# Substitutions in a minibinder against a mycobacterial PE domain-containing protein

The starting design is an 86-residue minibinder whose two helices lie along the helices of a PE domain-containing protein from Mycobacterium haemophilum. All structures and binding outcomes here are computational predictions, not measurements.

Target sequence: MSFVAVNIPALRQSAVDLRKISEDMRDIREAVAKSVVPPAKDCVSQLVASSLLENVVECHHRISQAAKTLDLYALNLLINVQAYENAETDNTQTVQ

Starting design: MEELRRALKEFSKFRDKAANIFERLFDVRERLASVYEPLTEDGDDPPLRRQIRDSIEDIIEAMALMAAYMDLADRFIEAYRRALDA

The interface is mostly hydrophobic. Binder I21 and M66 meet target M25, binder V28 and I59 meet target L18, and binder Y69 spans target I28, V32, C59 and I63. Binder R24 and R31 form salt bridges with target D24 and D17, respectively.

Each candidate is built from, and compared with, the incumbent, the best design so far. Residues belong to the binder unless marked as the target's.

1. A18G+A83E replaces alanines that graze target I28 and P39, respectively. The pair is computed to be neutral, and the starting design stays. G18 remains marginal, while E83 rests against target P39, a loop contact that seems to add little.

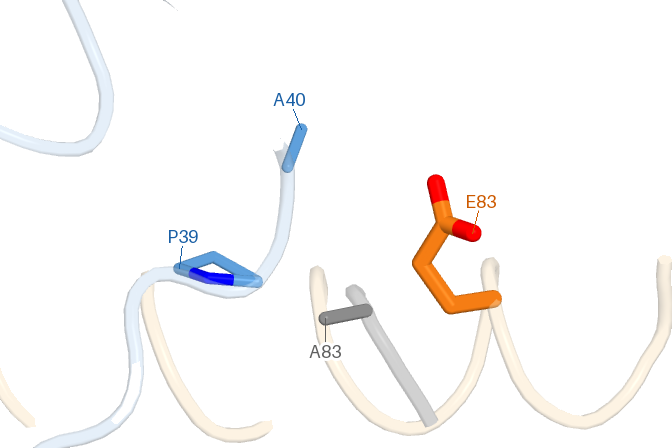
A83E beside target P39 and A40, with the old side chain gray, the new one orange and target residues blue. Dashes in these pictures mark polar contacts in a single prediction; the discussion ignores those that don't recur across predictions.

2. F11I+K17L+L32T alters helix 1, where F11 touches target V32 and V36, K17 target I28, and L32 target S14. The computed effect is negligible, so the incumbent stands. I11 loosens its packing, L17 keeps its partner, and T32 hydrogen-bonds to target S14. Gains and losses may cancel.

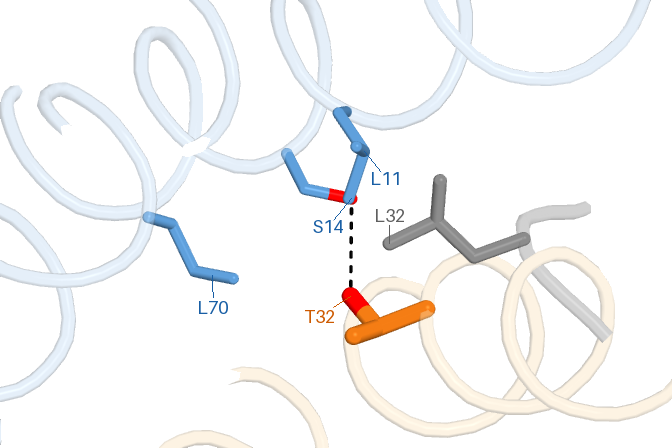
L32T with target L11, S14 and L70.

3. L65F+L72V+A79V alters helix 2, where L65 meets target R62, L72 target N55 and C59, and A79 target P39. It is computed to make no real difference and is set aside. F65 adds target A66, V72 gives up target C59, and V79 keeps its partner, suggesting that packing is merely redistributed.

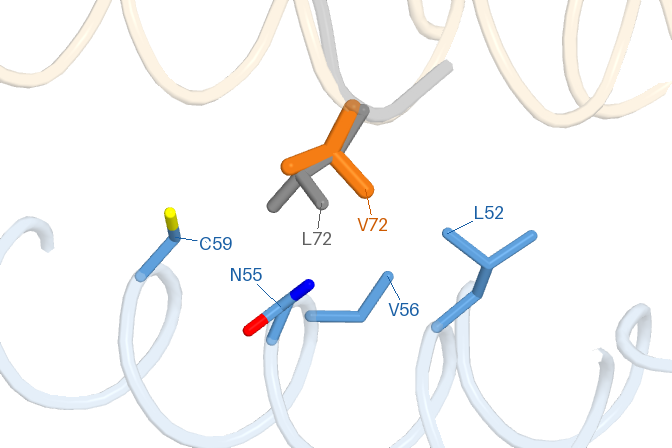
L72V among target L52, N55, V56 and C59.

4. In Q51G+L72Q+R75K, Q51 starts against target Y73, L72 against target N55 and C59, and R75 without a steady partner. The result is computed to be neutral, leaving the incumbent in place. Q72 lies against target E58 and C59, while G51 and K75 make only glancing contact. Position 72 apparently tolerates an uncharged polar group.

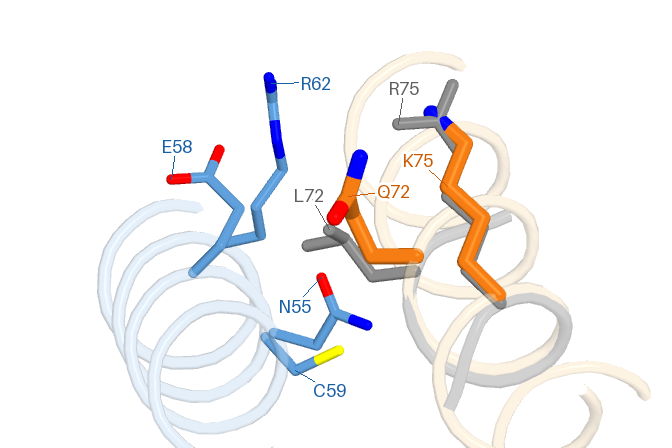
L72Q and R75K near target N55, E58, C59 and R62, with the old binder overlaid on the new pose.

5. L65V+A83I shortens a leucine lying on target R62 and enlarges an alanine brushing target P39. It is computed to be favorable and becomes the incumbent. V65 touches target R62 and I63, and I83 skims target S45. Elsewhere, D45 gains target Y84 and D58 gains target T69. Helix 2 may seat better, though neither substitution can be credited alone.

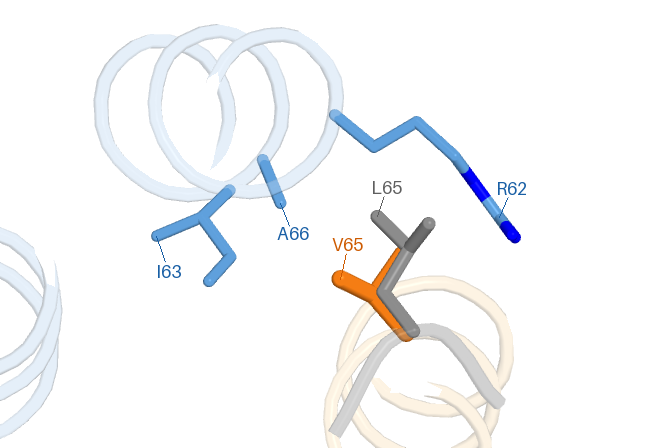
L65V beside target R62, I63 and A66.

6. F14Y+I59V+L72R changes three hydrophobic residues: F14 on target I28, A31, V32 and S35, I59 on target L18, and L72 on target N55, V56 and C59. The combination is computed to be unfavorable and is dropped. Y14 hydrogen-bonds to the backbone of target A31 and R72 to target N55, but both shed packing; V59 keeps its partner. The new bonds probably do not repay the lost nonpolar contact.

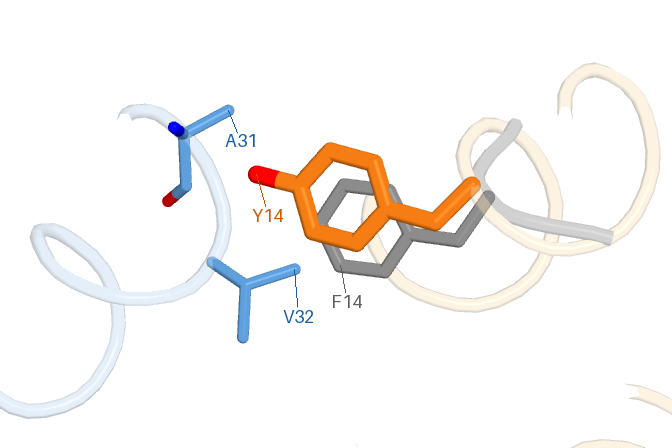
F14Y near target A31 and V32, with the old binder overlaid on the new pose.

7. I21W+V28Y+D58Y introduces three aromatics. I21 lies on target D24 and M25, and V28 on target S14, D17 and L18; D58 touches target T69 and Y73, hydrogen-bonding to the latter. This candidate is computed to be strongly unfavorable and is discarded. It cannot be placed reliably on the target, so there are no contacts to interpret. Crowding is plausible, but its source is unresolved.

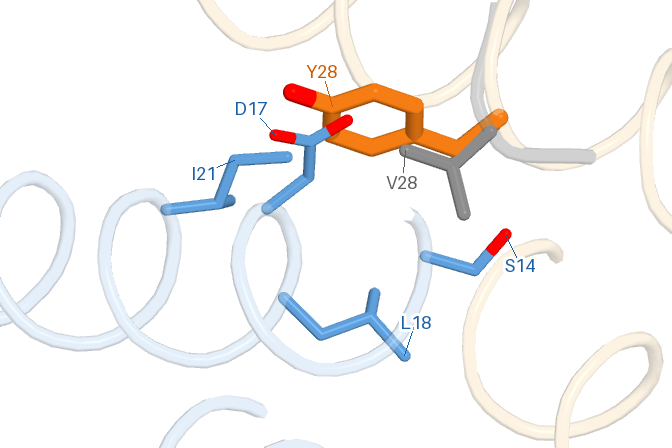
V28Y with target S14, D17, L18 and I21, the variant superimposed on the earlier design's pose.

8. I21F+Q51E+Y69F replaces I21, on target D24 and M25; Q51, hydrogen-bonded to target N80; and Y69, on target I28, V32, C59 and I63. The outcome is computed to be unfavorable, and the incumbent holds. F21 adds target I28, E51 moves to target Y73, and F69 trades its former partners for target V56. D58 also loses its packing, so a disturbed helix 2 may be responsible.

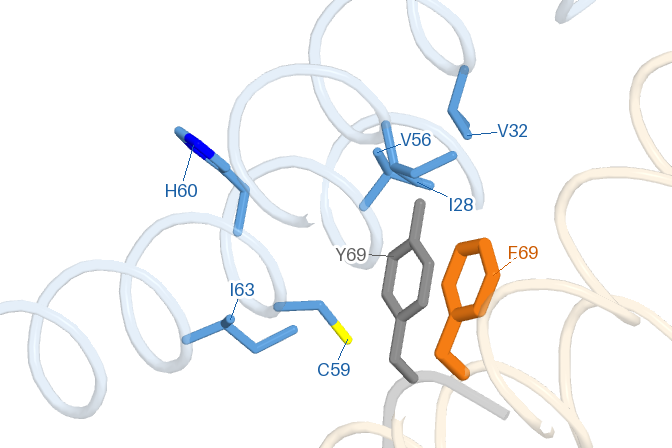
Y69F among target I28, V32, V56, C59 and I63.

9. K17E+A62G reverses a charge beside target I28 and removes a methyl group from against target L70. Computed to be neutral, it is not kept. E17 still meets target I28, presumably through its methylene groups. The binder shifts, leaving G62 faintly touching target C59 and R62, and new packing by L25, L32 and L48 may offset the contacts lost.

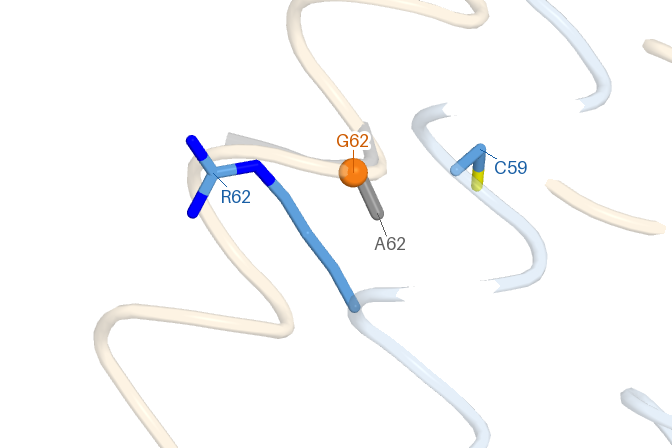
A62G near target C59 and R62, with the old binder overlaid on the new pose.

10. L39H+A68S involves light contacts: L39 with target V4 and V6, and A68 with target R62. No appreciable change is computed, and the incumbent remains. H39 has no steady partner and S68 stays marginal, suggesting that neither position bears much load.

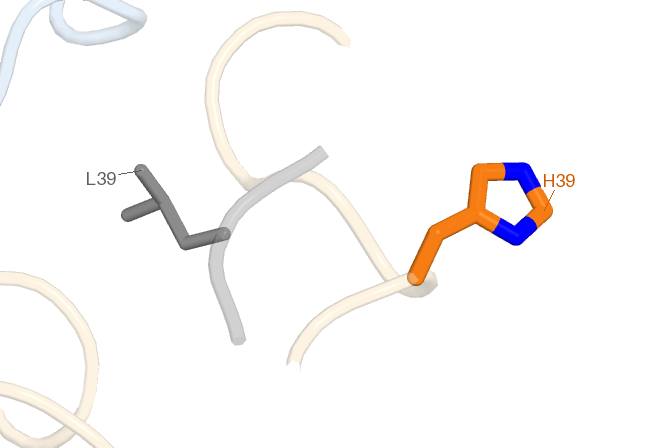
L39H, with the old binder overlaid on the new pose and no target residue near enough to draw.

11. K17E+I21L+L32F revisits K17 on target I28, I21 on target D24 and M25, and L32 on target S14. It is computed to be neutral and is set aside. E17 keeps its partner, L21 adds target I21, and F32 spreads over target L11, S14, L18 and L77. Nearby V28 and R31 lose some contacts, so the ring may gain at its neighbors' expense.

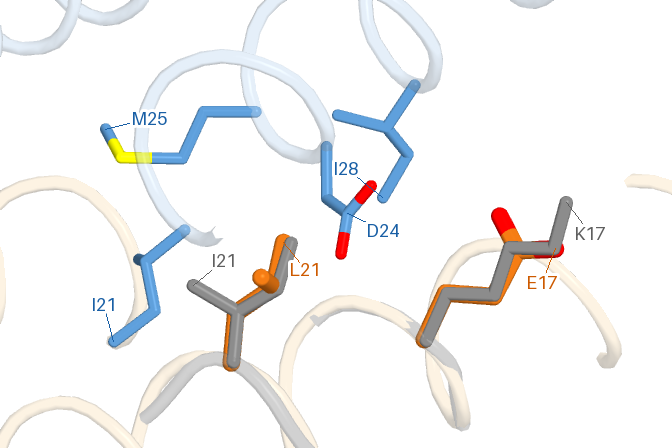
I21L and K17E with target I21, D24, M25 and I28.

12. E3L+D58F removes two acids: E3, which grazes target V37, and D58, which meets target T69 and hydrogen-bonds to target Y73. The pair is computed to be favorable, and both substitutions carry forward. L3 has no steady contact, whereas F58 covers target A66, T69, L70 and Y73. This largely nonpolar patch plausibly prefers more hydrocarbon than aspartate offers, though E3L may also contribute.

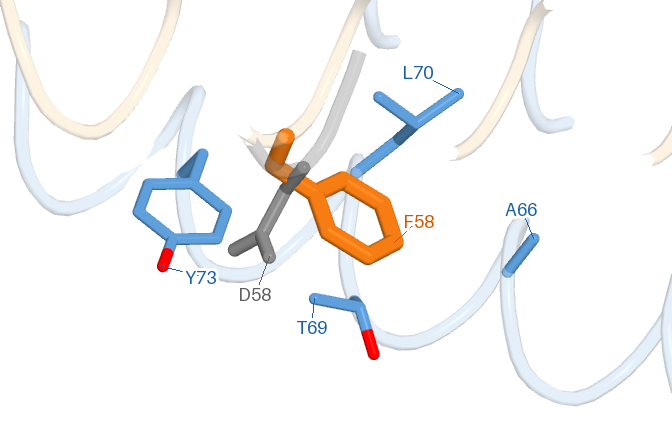
D58F against target A66, T69, L70 and Y73.

13. F14Y+P47V changes F14, now resting on target A31, and P47, which brushes target N80. The computed result is level with the incumbent, which stays. Y14 adds target I28, and V47 has no lasting contact. Tyrosine seems tolerable here, so it may not explain the loss in candidate 6.

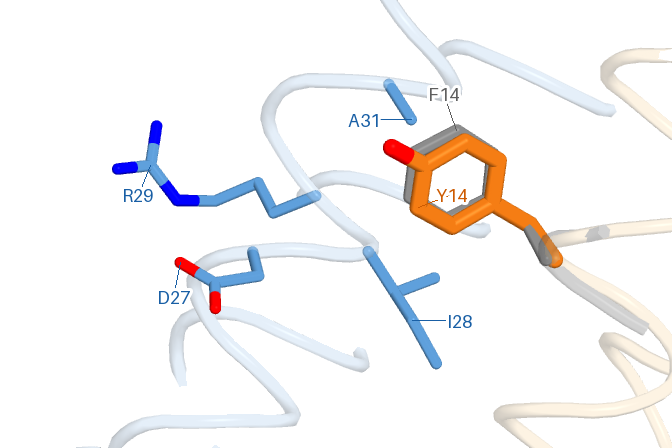
F14Y beside target D27, I28, R29 and A31.

14. Y69N+Y80L replaces two tyrosines, the first on target I28, C59 and I63, the second just reaching target V37. It is computed to be unfavorable and is dropped. N69 retains target C59 and I63 but loses target I28, and L80 finds no steady partner. A short polar amide probably bridges this hydrophobic site poorly, although Y80L may share the blame.

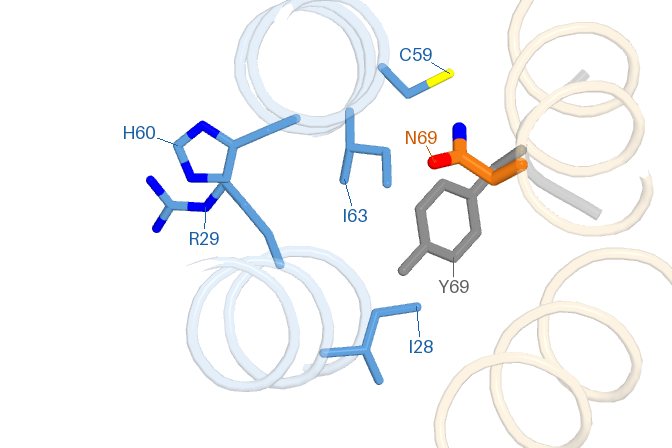
Y69N among target I28, C59, H60 and I63.

15. S55T+F58K+A68D replaces F58, on target A66, T69, L70 and Y73, along with S55, skimming target Y73 and L77, and A68, skimming target R62. The set is computed to be neutral and is not adopted. T55 meets target Y73, K58 keeps target T69 and Y73, and D68 forms a salt bridge with target R62. Lysine's hydrocarbon stem may partly stand in for the ring, with the other contacts making up the difference.

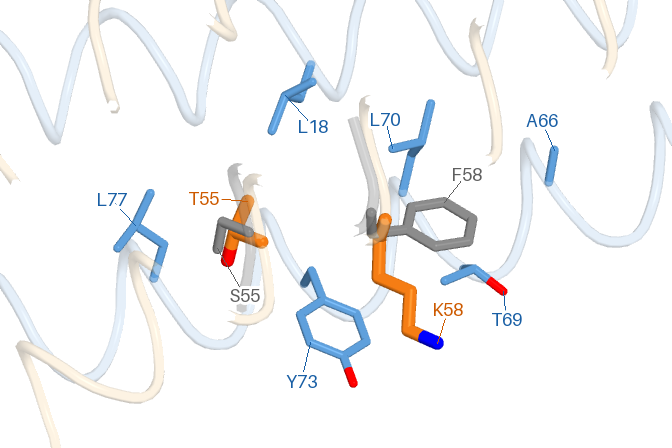
F58K and S55T with target A66, T69, L70, Y73 and L77.

16. F14L+D42A+Y69L changes F14 on target A31, the unpartnered D42, and Y69 on target I28, C59 and I63. Computed to be favorable, it becomes the incumbent. Both leucines meet target I28 and V32, L69 keeps target C59, and A42 reaches target V4. L3 and A7 also settle on target P39. Leucines may fit this shared patch better than rings do, but the three effects cannot be separated.

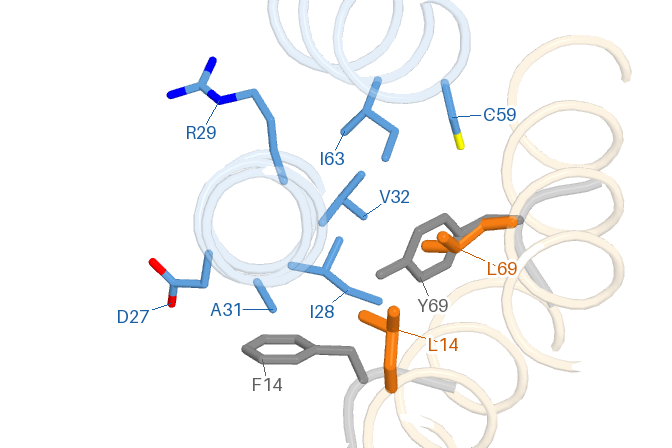
Y69L and F14L around target I28, A31, V32, C59 and I63.

The best design overall is candidate 16, carrying E3L+F14L+D42A+D58F+L65V+Y69L+A83I. It is computed to be far more favorable than the start, with a confidently predicted interface.

Final design: MELLRRALKEFSKLRDKAANIFERLFDVRERLASVYEPLTEAGDDPPLRRQIRDSIEFIIEAMAVMAALMDLADRFIEAYRRILDA

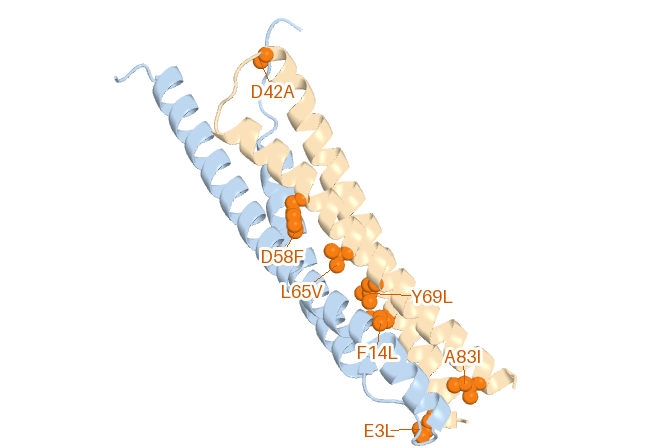
The final complex, with the target pale blue, the binder pale orange and side chains that differ from the start as orange spheres.

The predictions favor a long hydrophobic face, with I21, L25, V28, I59, M66, L72 and F76 against the target's helices, flanked by salt bridges from R24, R31 and E61 to target D24, D17 and R62. These residues are inherited from the start, and several are untested.

Predicted gains accompany leucines at 14 and 69 over target I28 and V32, a compact valine at 65, and phenylalanine in place of aspartate at 58, where lysine also serves alongside T55 and D68. Each gain comes with other substitutions, so these preferences remain inferences.

The predictions argue against placing large aromatics at 21, 28 and 58 together, and against trading packing at 14 and 72 for hydrogen bonds. They also favor keeping position 69 against target I28, a contact lost in every unfavorable candidate that can be reliably placed.